# Side-chain changes in a minibinder against a Lamiales C2 domain protein

The site on this target, a C2 domain-containing protein from Lamiales, mixes nonpolar strand and loop surface with exposed backbone and a helix bearing acidic and aromatic side chains. A binder must cover the nonpolar parts without stranding polar groups from water. The starting design, an 80-residue minibinder, approaches it with two helices.

Target sequence: MECRIFEITLISANDLEAFRRLCRTKVYATVSIGGAHEKRTPTDRHGEANPAWNYKMRFTLRESMVRHCNTMLVVKLFGRRRFGWDRYIGEVHTPLKELFDYAASSGGSAILGLPVMKGCVASQGGVRFSYRFGDKIVIDKLLLAESVGGWIQC

Starting design: NPEVQNLLSLMKFFVRQGPGEKDNMEFMYRLIKKQYKKLMKSPNVSKEDKKEIKKMYKKAKKHRKKMEKEYKKLEKEAAQ

In silico complex, binder last:
Amino acid sequence: MECRIFEITLISANDLEAFRRLCRTKVYATVSIGGAHEKRTPTDRHGEANPAWNYKMRFTLRESMVRHCNTMLVVKLFGRRRFGWDRYIGEVHTPLKELFDYAASSGGSAILGLPVMKGCVASQGGVRFSYRFGDKIVIDKLLLAESVGGWIQC
Amino acid sequence: NPEVQNLLSLMKFFVRQGPGEKDNMEFMYRLIKKQYKKLMKSPNVSKEDKKEIKKMYKKAKKHRKKMEKEYKKLEKEAAQ
């Protein structure tokens, strides 16, 4: 089975929903690929509407998933609450293949800032992240399933 | 139509951006262009939506050209 590593560093977000008055909100982000297992940043306790994490995440992805035009990278933003469900702020979503193709044309990595969306409407705020794709690797399907437990591919 | 609203919102965000990072402008315009071409060919997108998308796409193209000029100007100034 052909796979590659996708690394993403969630750097920061800015100008998160000033109309929502986030001045006391403690913000974290989640990243998912293809609707698979989410990974989460630590919560930024101080940045309020302008959180910063500088947090690296790694995903082992099937080559077919990286190349498929419908695979989406989704970054969701949440505000912590003492009680009840965490507050959804918005999300960034972009085709993973577009990230791959762009990185391939620009030295294997890139740094981007994309708009935060709520529904189909862009806010003024954005999420800044850097990312890279590793080379193709061949992984034994059985070994991957047994050893990684909870990885997106297995 | 969610895809139409998403593209319109992305284009509106794009035309509000300054010269910023070259990579970000290039990446965003690439997405806009691809989605524009997809939706203009789609039978599921109304004639009214196609008209609005086309109007905003013209603005996005104009903005991209303006930002390219601004990048070149900034590069020249930095080289001095």

All structures and binding effects here come from calculation, not experiment. Each candidate is compared with the parent sequence, the best design up to that point. Changes are always in the binder.

## The loop edge and the target helix

The first candidate, Pro2Arg, replaces a helix 1 proline that only grazes target Cys120. The predicted effect is neutral, and the parent sequence stays. Arginine is just as distant, suggesting that this position contributes little.

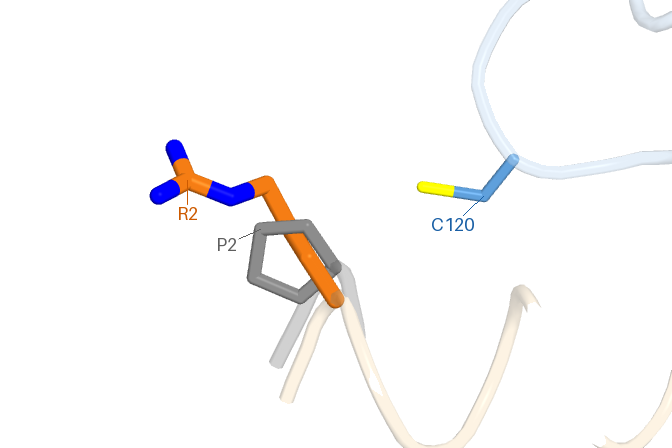
Pro2Arg near target Cys120, with the old side chain gray, the new one orange and target residues blue. Dashes in these pictures mark polar contacts in a single prediction; some don't hold up in repeat predictions, and the text doesn't count them.

Asp23Val/Met28Tyr/Leu31His alters three helix 2 residues: Asp23 hydrogen-bonds to target Tyr102, Met28 rests on Pro115, and Leu31 lies against Glu98. This candidate is a poorer predicted binder and is dropped. No reliable binding arrangement emerges, so the loss cannot be traced to one change.

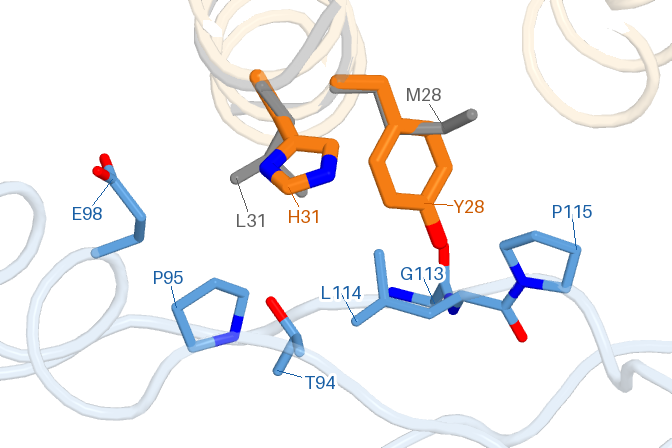
Met28Tyr and Leu31His, overlaid on the parent's pose, near target Glu98, Leu114 and Pro115.

Arg30Leu removes a salt bridge to target Glu98 and a contact with Asp101. The candidate comes out level in the prediction and is not adopted. Leucine settles against target Tyr102, and that nonpolar contact may offset the lost charge pair.

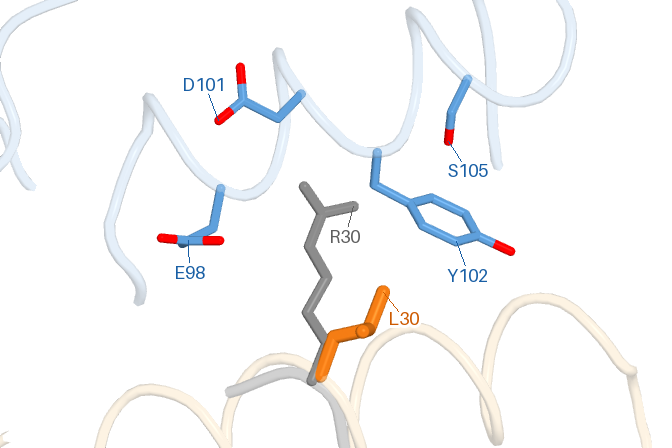
Arg30Leu with target Glu98, Asp101 and Tyr102.

In Ser9Phe/Arg16Lys/Arg30Lys, the outgoing serine hydrogen-bonds to the backbone of target Cys120 and touches Val121 and Ala122. Arg16 skims Ser123 and Gln124, while Arg30 pairs with Glu98. The predicted effect is strongly negative, and the changes are discarded. The binder's placement becomes uncertain. Phenylalanine may be too large for serine's place beside the loop, although it is not tested alone.

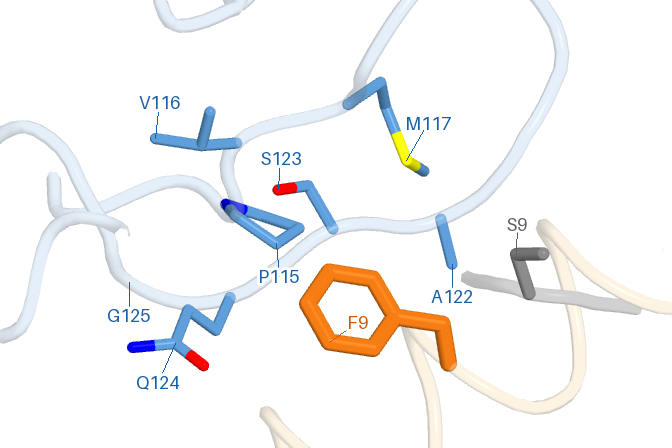
Ser9Phe near target Met117, Ala122 and Ser123.

## Helix 1 and the Met117–Ala122 loop

Gln5Arg/Asn6Glu/Met28Leu replaces a glutamine lying on target Cys120, an asparagine just within reach of His93, Met117 and Cys120, and the methionine on Pro115. This is a better predicted binder and becomes the parent sequence. Glu6 hydrogen-bonds to target His93 and packs against Met117 and Cys120, while Leu28 meets Leu114. Arg5 makes little contact, and Ser9 loses its bond to Cys120. Glutamate's longer reach is a plausible cause, but the three changes cannot be separated.

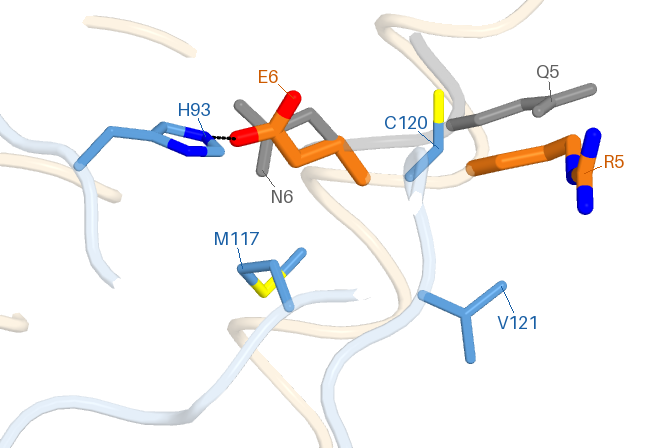
Asn6Glu and Gln5Arg with target His93, Met117 and Cys120.

Leu10Ala shortens a side chain that sits on target Pro115. The candidate is inferior by the score and is set aside. Alanine keeps no stable contact, and binder Glu6 and Asp23 lose packing on target Cys120 and Tyr102, respectively. Leucine's bulk may help seat the helices as well as cover the target.

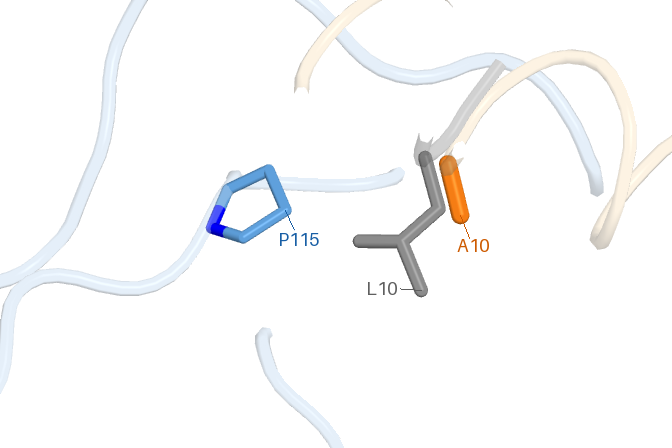
Leu10Ala beside target Pro115.

Glu6Arg/Ser9Lys/Lys34Arg acts on the glutamate bonded to target His93, the serine now bonded to the Ala122 backbone, and a lysine paired with Glu98. It comes out far behind in the prediction, so the parent sequence stands. Arg34 forms salt bridges to both Glu98 and Asp101, but Arg6 merely leans on His93, Lys9 hardly reaches the loop, and Asp23 leaves Tyr102. The extra charge pair apparently cannot repay these losses.

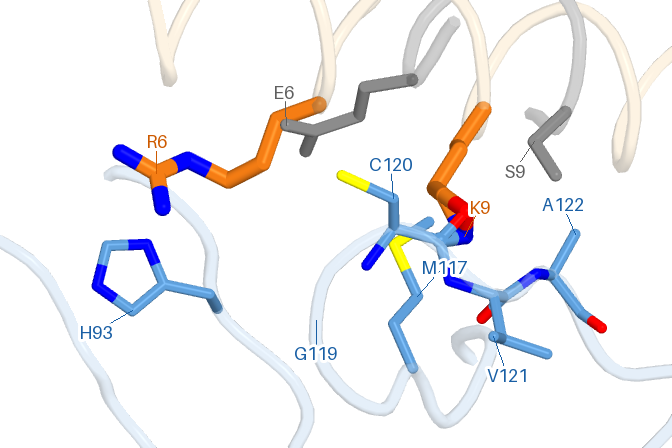
Glu6Arg and Ser9Lys near target His93, Met117 and Ala122.

Arg5Glu/Glu6Lys/Ser9Met changes the arginine at the fringe of target Cys120, along with the same partners of His93 and Ala122. The predicted effect is negative, and none of it is retained. Glu5 packs on Cys120 and Met9 on Met117 and Ala122, while Lys6 only brushes Met117. Both hydrogen bonds are gone, which suggests that packing is a poor substitute here.

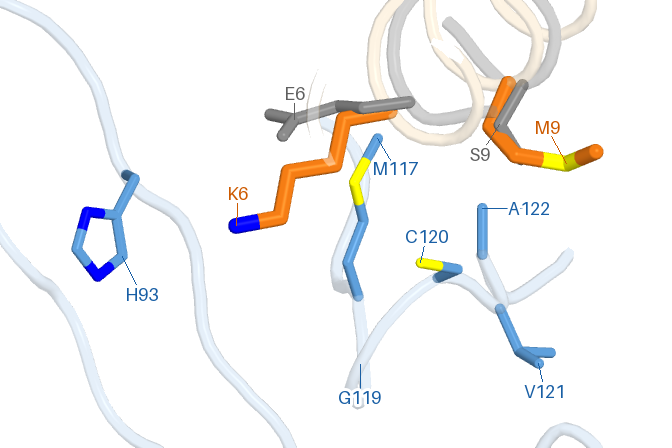
Ser9Met and Glu6Lys near target His93, Met117 and Ala122.

## The Pro115 strand and Tyr102

Arg5Met/Phe13Leu/Glu26Pro involves the peripheral arginine, a phenylalanine on target Pro115, and a glutamate hydrogen-bonded to Tyr102. The candidate is about equal by the score, leaving the parent sequence in place. Met5 rests on Cys120, and Leu13 reaches Pro115, Ala122 and Gln124. These gains may balance several losses, including both binder hydrogen bonds to Tyr102 and the contact between Leu10 and Pro115.

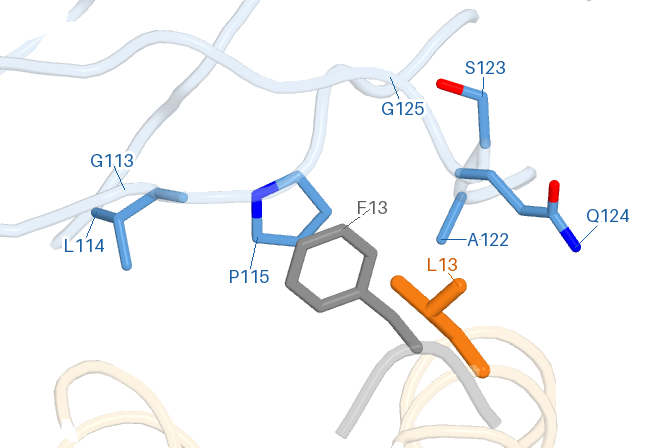
Phe13Leu with target Pro115, Ala122 and Gln124.

Phe13Met alone exchanges the ring on target Pro115 for a flexible chain. The result is a poorer predicted binder, which is not kept. Methionine touches Leu114 and Pro115, but binder Ser9 loses its hold on Val121 and Ala122, and Glu6 leaves Cys120. Helix 1 seems to shift, perhaps because methionine supports it less firmly than a ring or branched side chain.

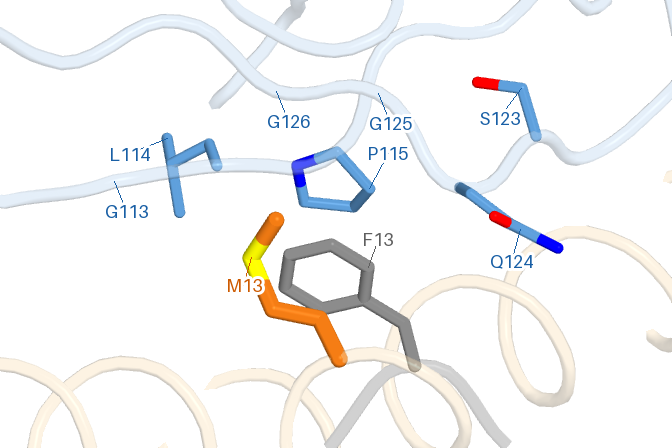
Phe13Met with target Leu114 and Pro115.

Arg30Tyr replaces an arginine that, in this parent sequence, lies on target Tyr102 and hydrogen-bonds to Ser105. The candidate is far inferior by the score and is dropped. Tyrosine hydrogen-bonds to Glu98 instead, while binder Asp23 and Glu26 lose packing on Tyr102 and Asp23 loses its hydrogen bond. Since leucine was tolerated earlier, the rigid ring is a likelier problem than the missing charge.

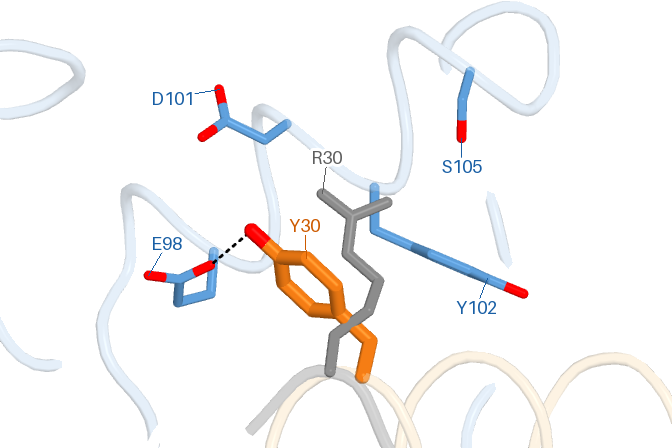
Arg30Tyr with target Glu98, Tyr102 and Ser105.

Glu6Asn/Asp23Asn/Asn24Phe changes three hydrogen-bonding residues, whose target partners are His93, Tyr102 and the Gly113 backbone. It is a much poorer predicted binder and goes no further. The model gives no dependable complex. Phenylalanine cannot replace the side-chain bond of Asn24 and may crowd the strand, but its share of the loss is unknown.

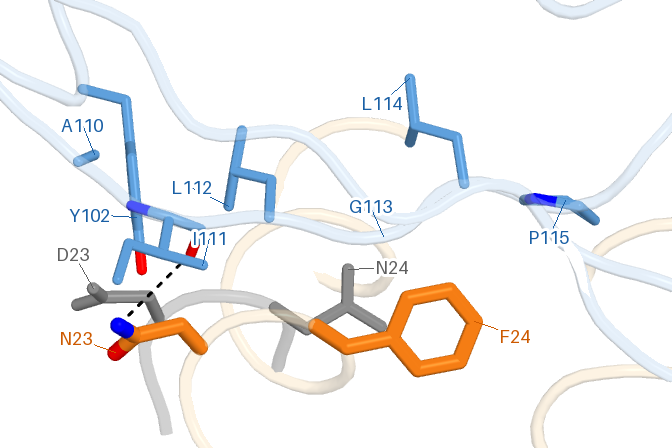
Asn24Phe and Asp23Asn near target Tyr102, Leu112 and Gly113.

Phe13Gln/Arg16Lys/Lys34Ala removes the ring on target Pro115, the arginine hovering near Ser123 and Gln124, and the salt bridge to Glu98. The prediction puts this candidate far behind, and it is discarded. Gln13 still touches Pro115 and adds Ala122, but Lys16 has no lasting contact and Ala34 scarcely reaches Glu98. A polar group on nonpolar surface and a shortened residue 34 may both contribute.

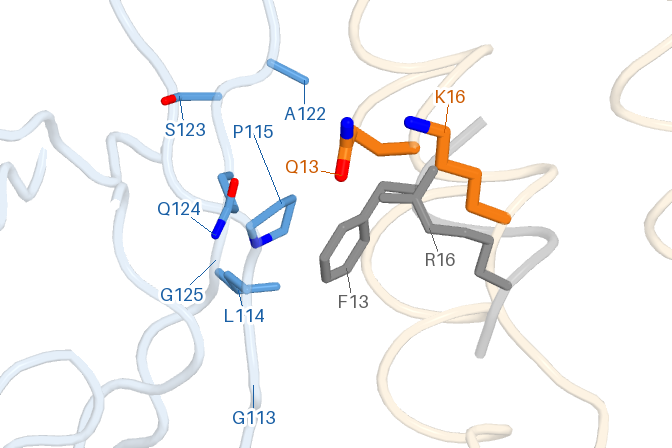
Phe13Gln and Arg16Lys near target Pro115, Ala122 and Gln124.

Arg16Gln neutralizes a residue only loosely associated with target Ser123 and Gln124. The predicted effect is positive, and this candidate becomes the parent sequence. Glutamine remains at the margin of Gln124, while binder Phe13 gains Ala122 and Leu10 leaves Pro115. These small shifts do not clearly explain the gain.

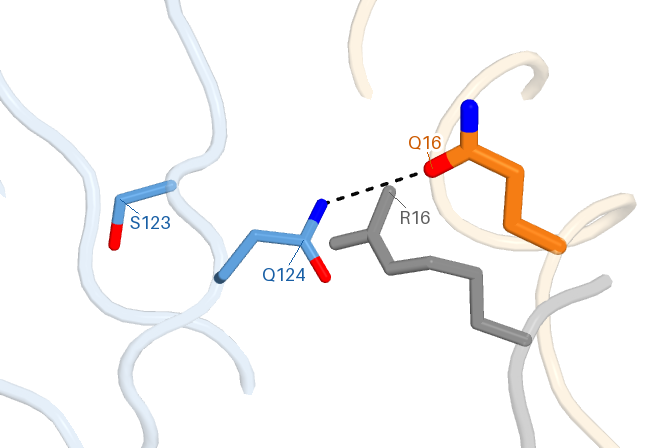
Arg16Gln near target Ser123 and Gln124.

Leu28Tyr enlarges the helix 2 residue resting on target Leu114. The candidate comes out far behind in the prediction, and leucine stays. Tyrosine packs on Leu114 and Pro115 and hydrogen-bonds to the Gly113 backbone, so the contacts do not account for the loss. A large ring with a polar tip may fit poorly where methionine and leucine are accommodated.

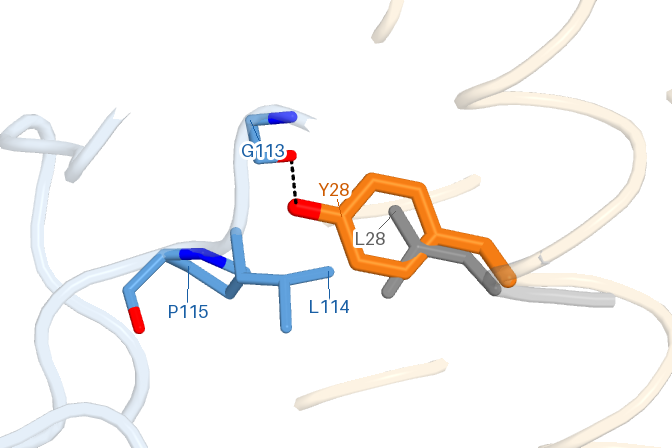
Leu28Tyr with target Gly113, Leu114 and Pro115.

## The flanks at His93 and Glu98

Glu6Pro removes the side chain that bonds to target His93 and covers Met117 and Cys120. The predicted effect is strongly negative, and the change is not kept. Proline retains only a faint contact with Cys120, and binder Phe13 loses Ala122. Besides forfeiting the hydrogen bond, proline lacks a backbone NH and may distort helix 1.

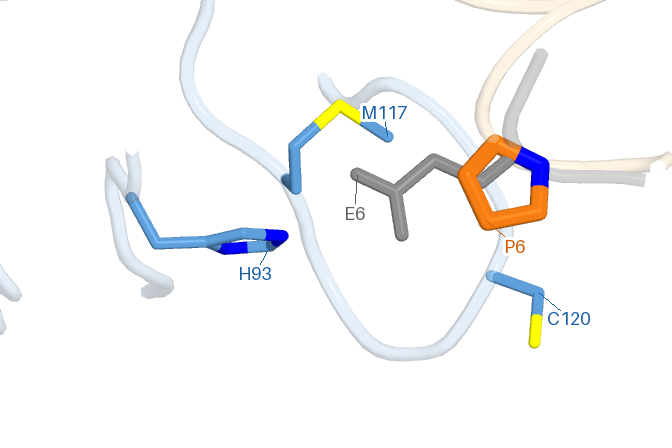
Glu6Pro near target His93, Met117 and Cys120.

Lys34Tyr replaces a lysine that pairs with target Glu98 but also lies near the positively charged Lys97. The candidate is superior by the score and is carried forward. Tyrosine packs on Pro95 and Glu98 and hydrogen-bonds to the Cys69 backbone. Binder Arg30 now supplies the Glu98 salt bridge, and Leu31 gains Thr94. The benefit probably combines wider packing with relief of charge repulsion.

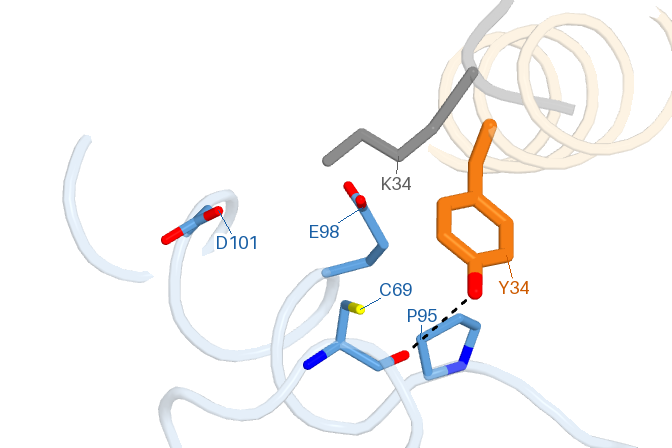
Lys34Tyr with target Cys69, Pro95 and Glu98.

## What the site favors

The best design carries Gln5Arg/Asn6Glu/Arg16Gln/Met28Leu/Lys34Tyr. It is a far better predicted binder than the starting design, and its interface is modelled with confidence.

Final design: NPEVRELLSLMKFFVQQGPGEKDNMEFLYRLIKYQYKKLMKSPNVSKEDKKEIKKMYKKAKKHRKKMEKEYKKLEKEAAQ

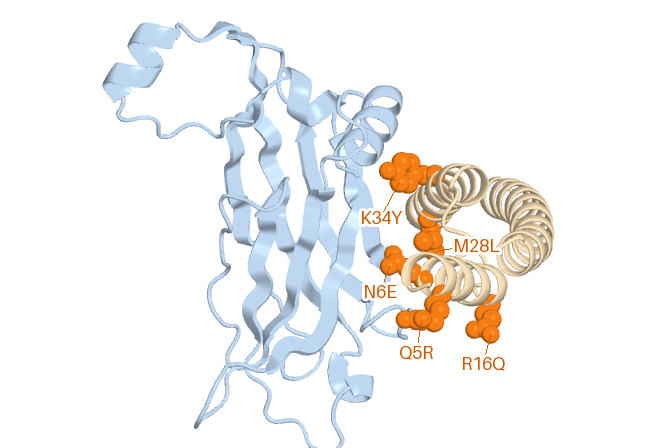
The final complex, with the target pale blue, the binder pale orange and side chains that differ from the start as orange spheres.

On binder helix 1, the predictions favor glutamate at position 6 for target His93 and a small hydrogen-bonding serine at 9 for the loop backbone. They favor leucine over alanine at 10, and phenylalanine, or possibly leucine, at 13 over Pro115. Glutamine is preferred to arginine at 16, while positions 2 and 5 appear permissive.

On helix 2, Phe27, which is never varied, sits among target Thr94, Glu98, Leu99, Tyr102, Leu112 and Leu114. Asp23 and Asn24 provide hydrogen bonds to Tyr102 and Gly113, though neither is tested alone. The predictions favor aliphatic packing at 28, arginine or leucine at 30, and tyrosine at 34.

They disfavor proline at 6, methionine at 13, and tyrosine at 28 or 30. Evidence from combined changes also argues against positive charge at 6, large side chains at 9 and glutamine at 13. Added salt bridges or contacts do not by themselves ensure better predicted binding.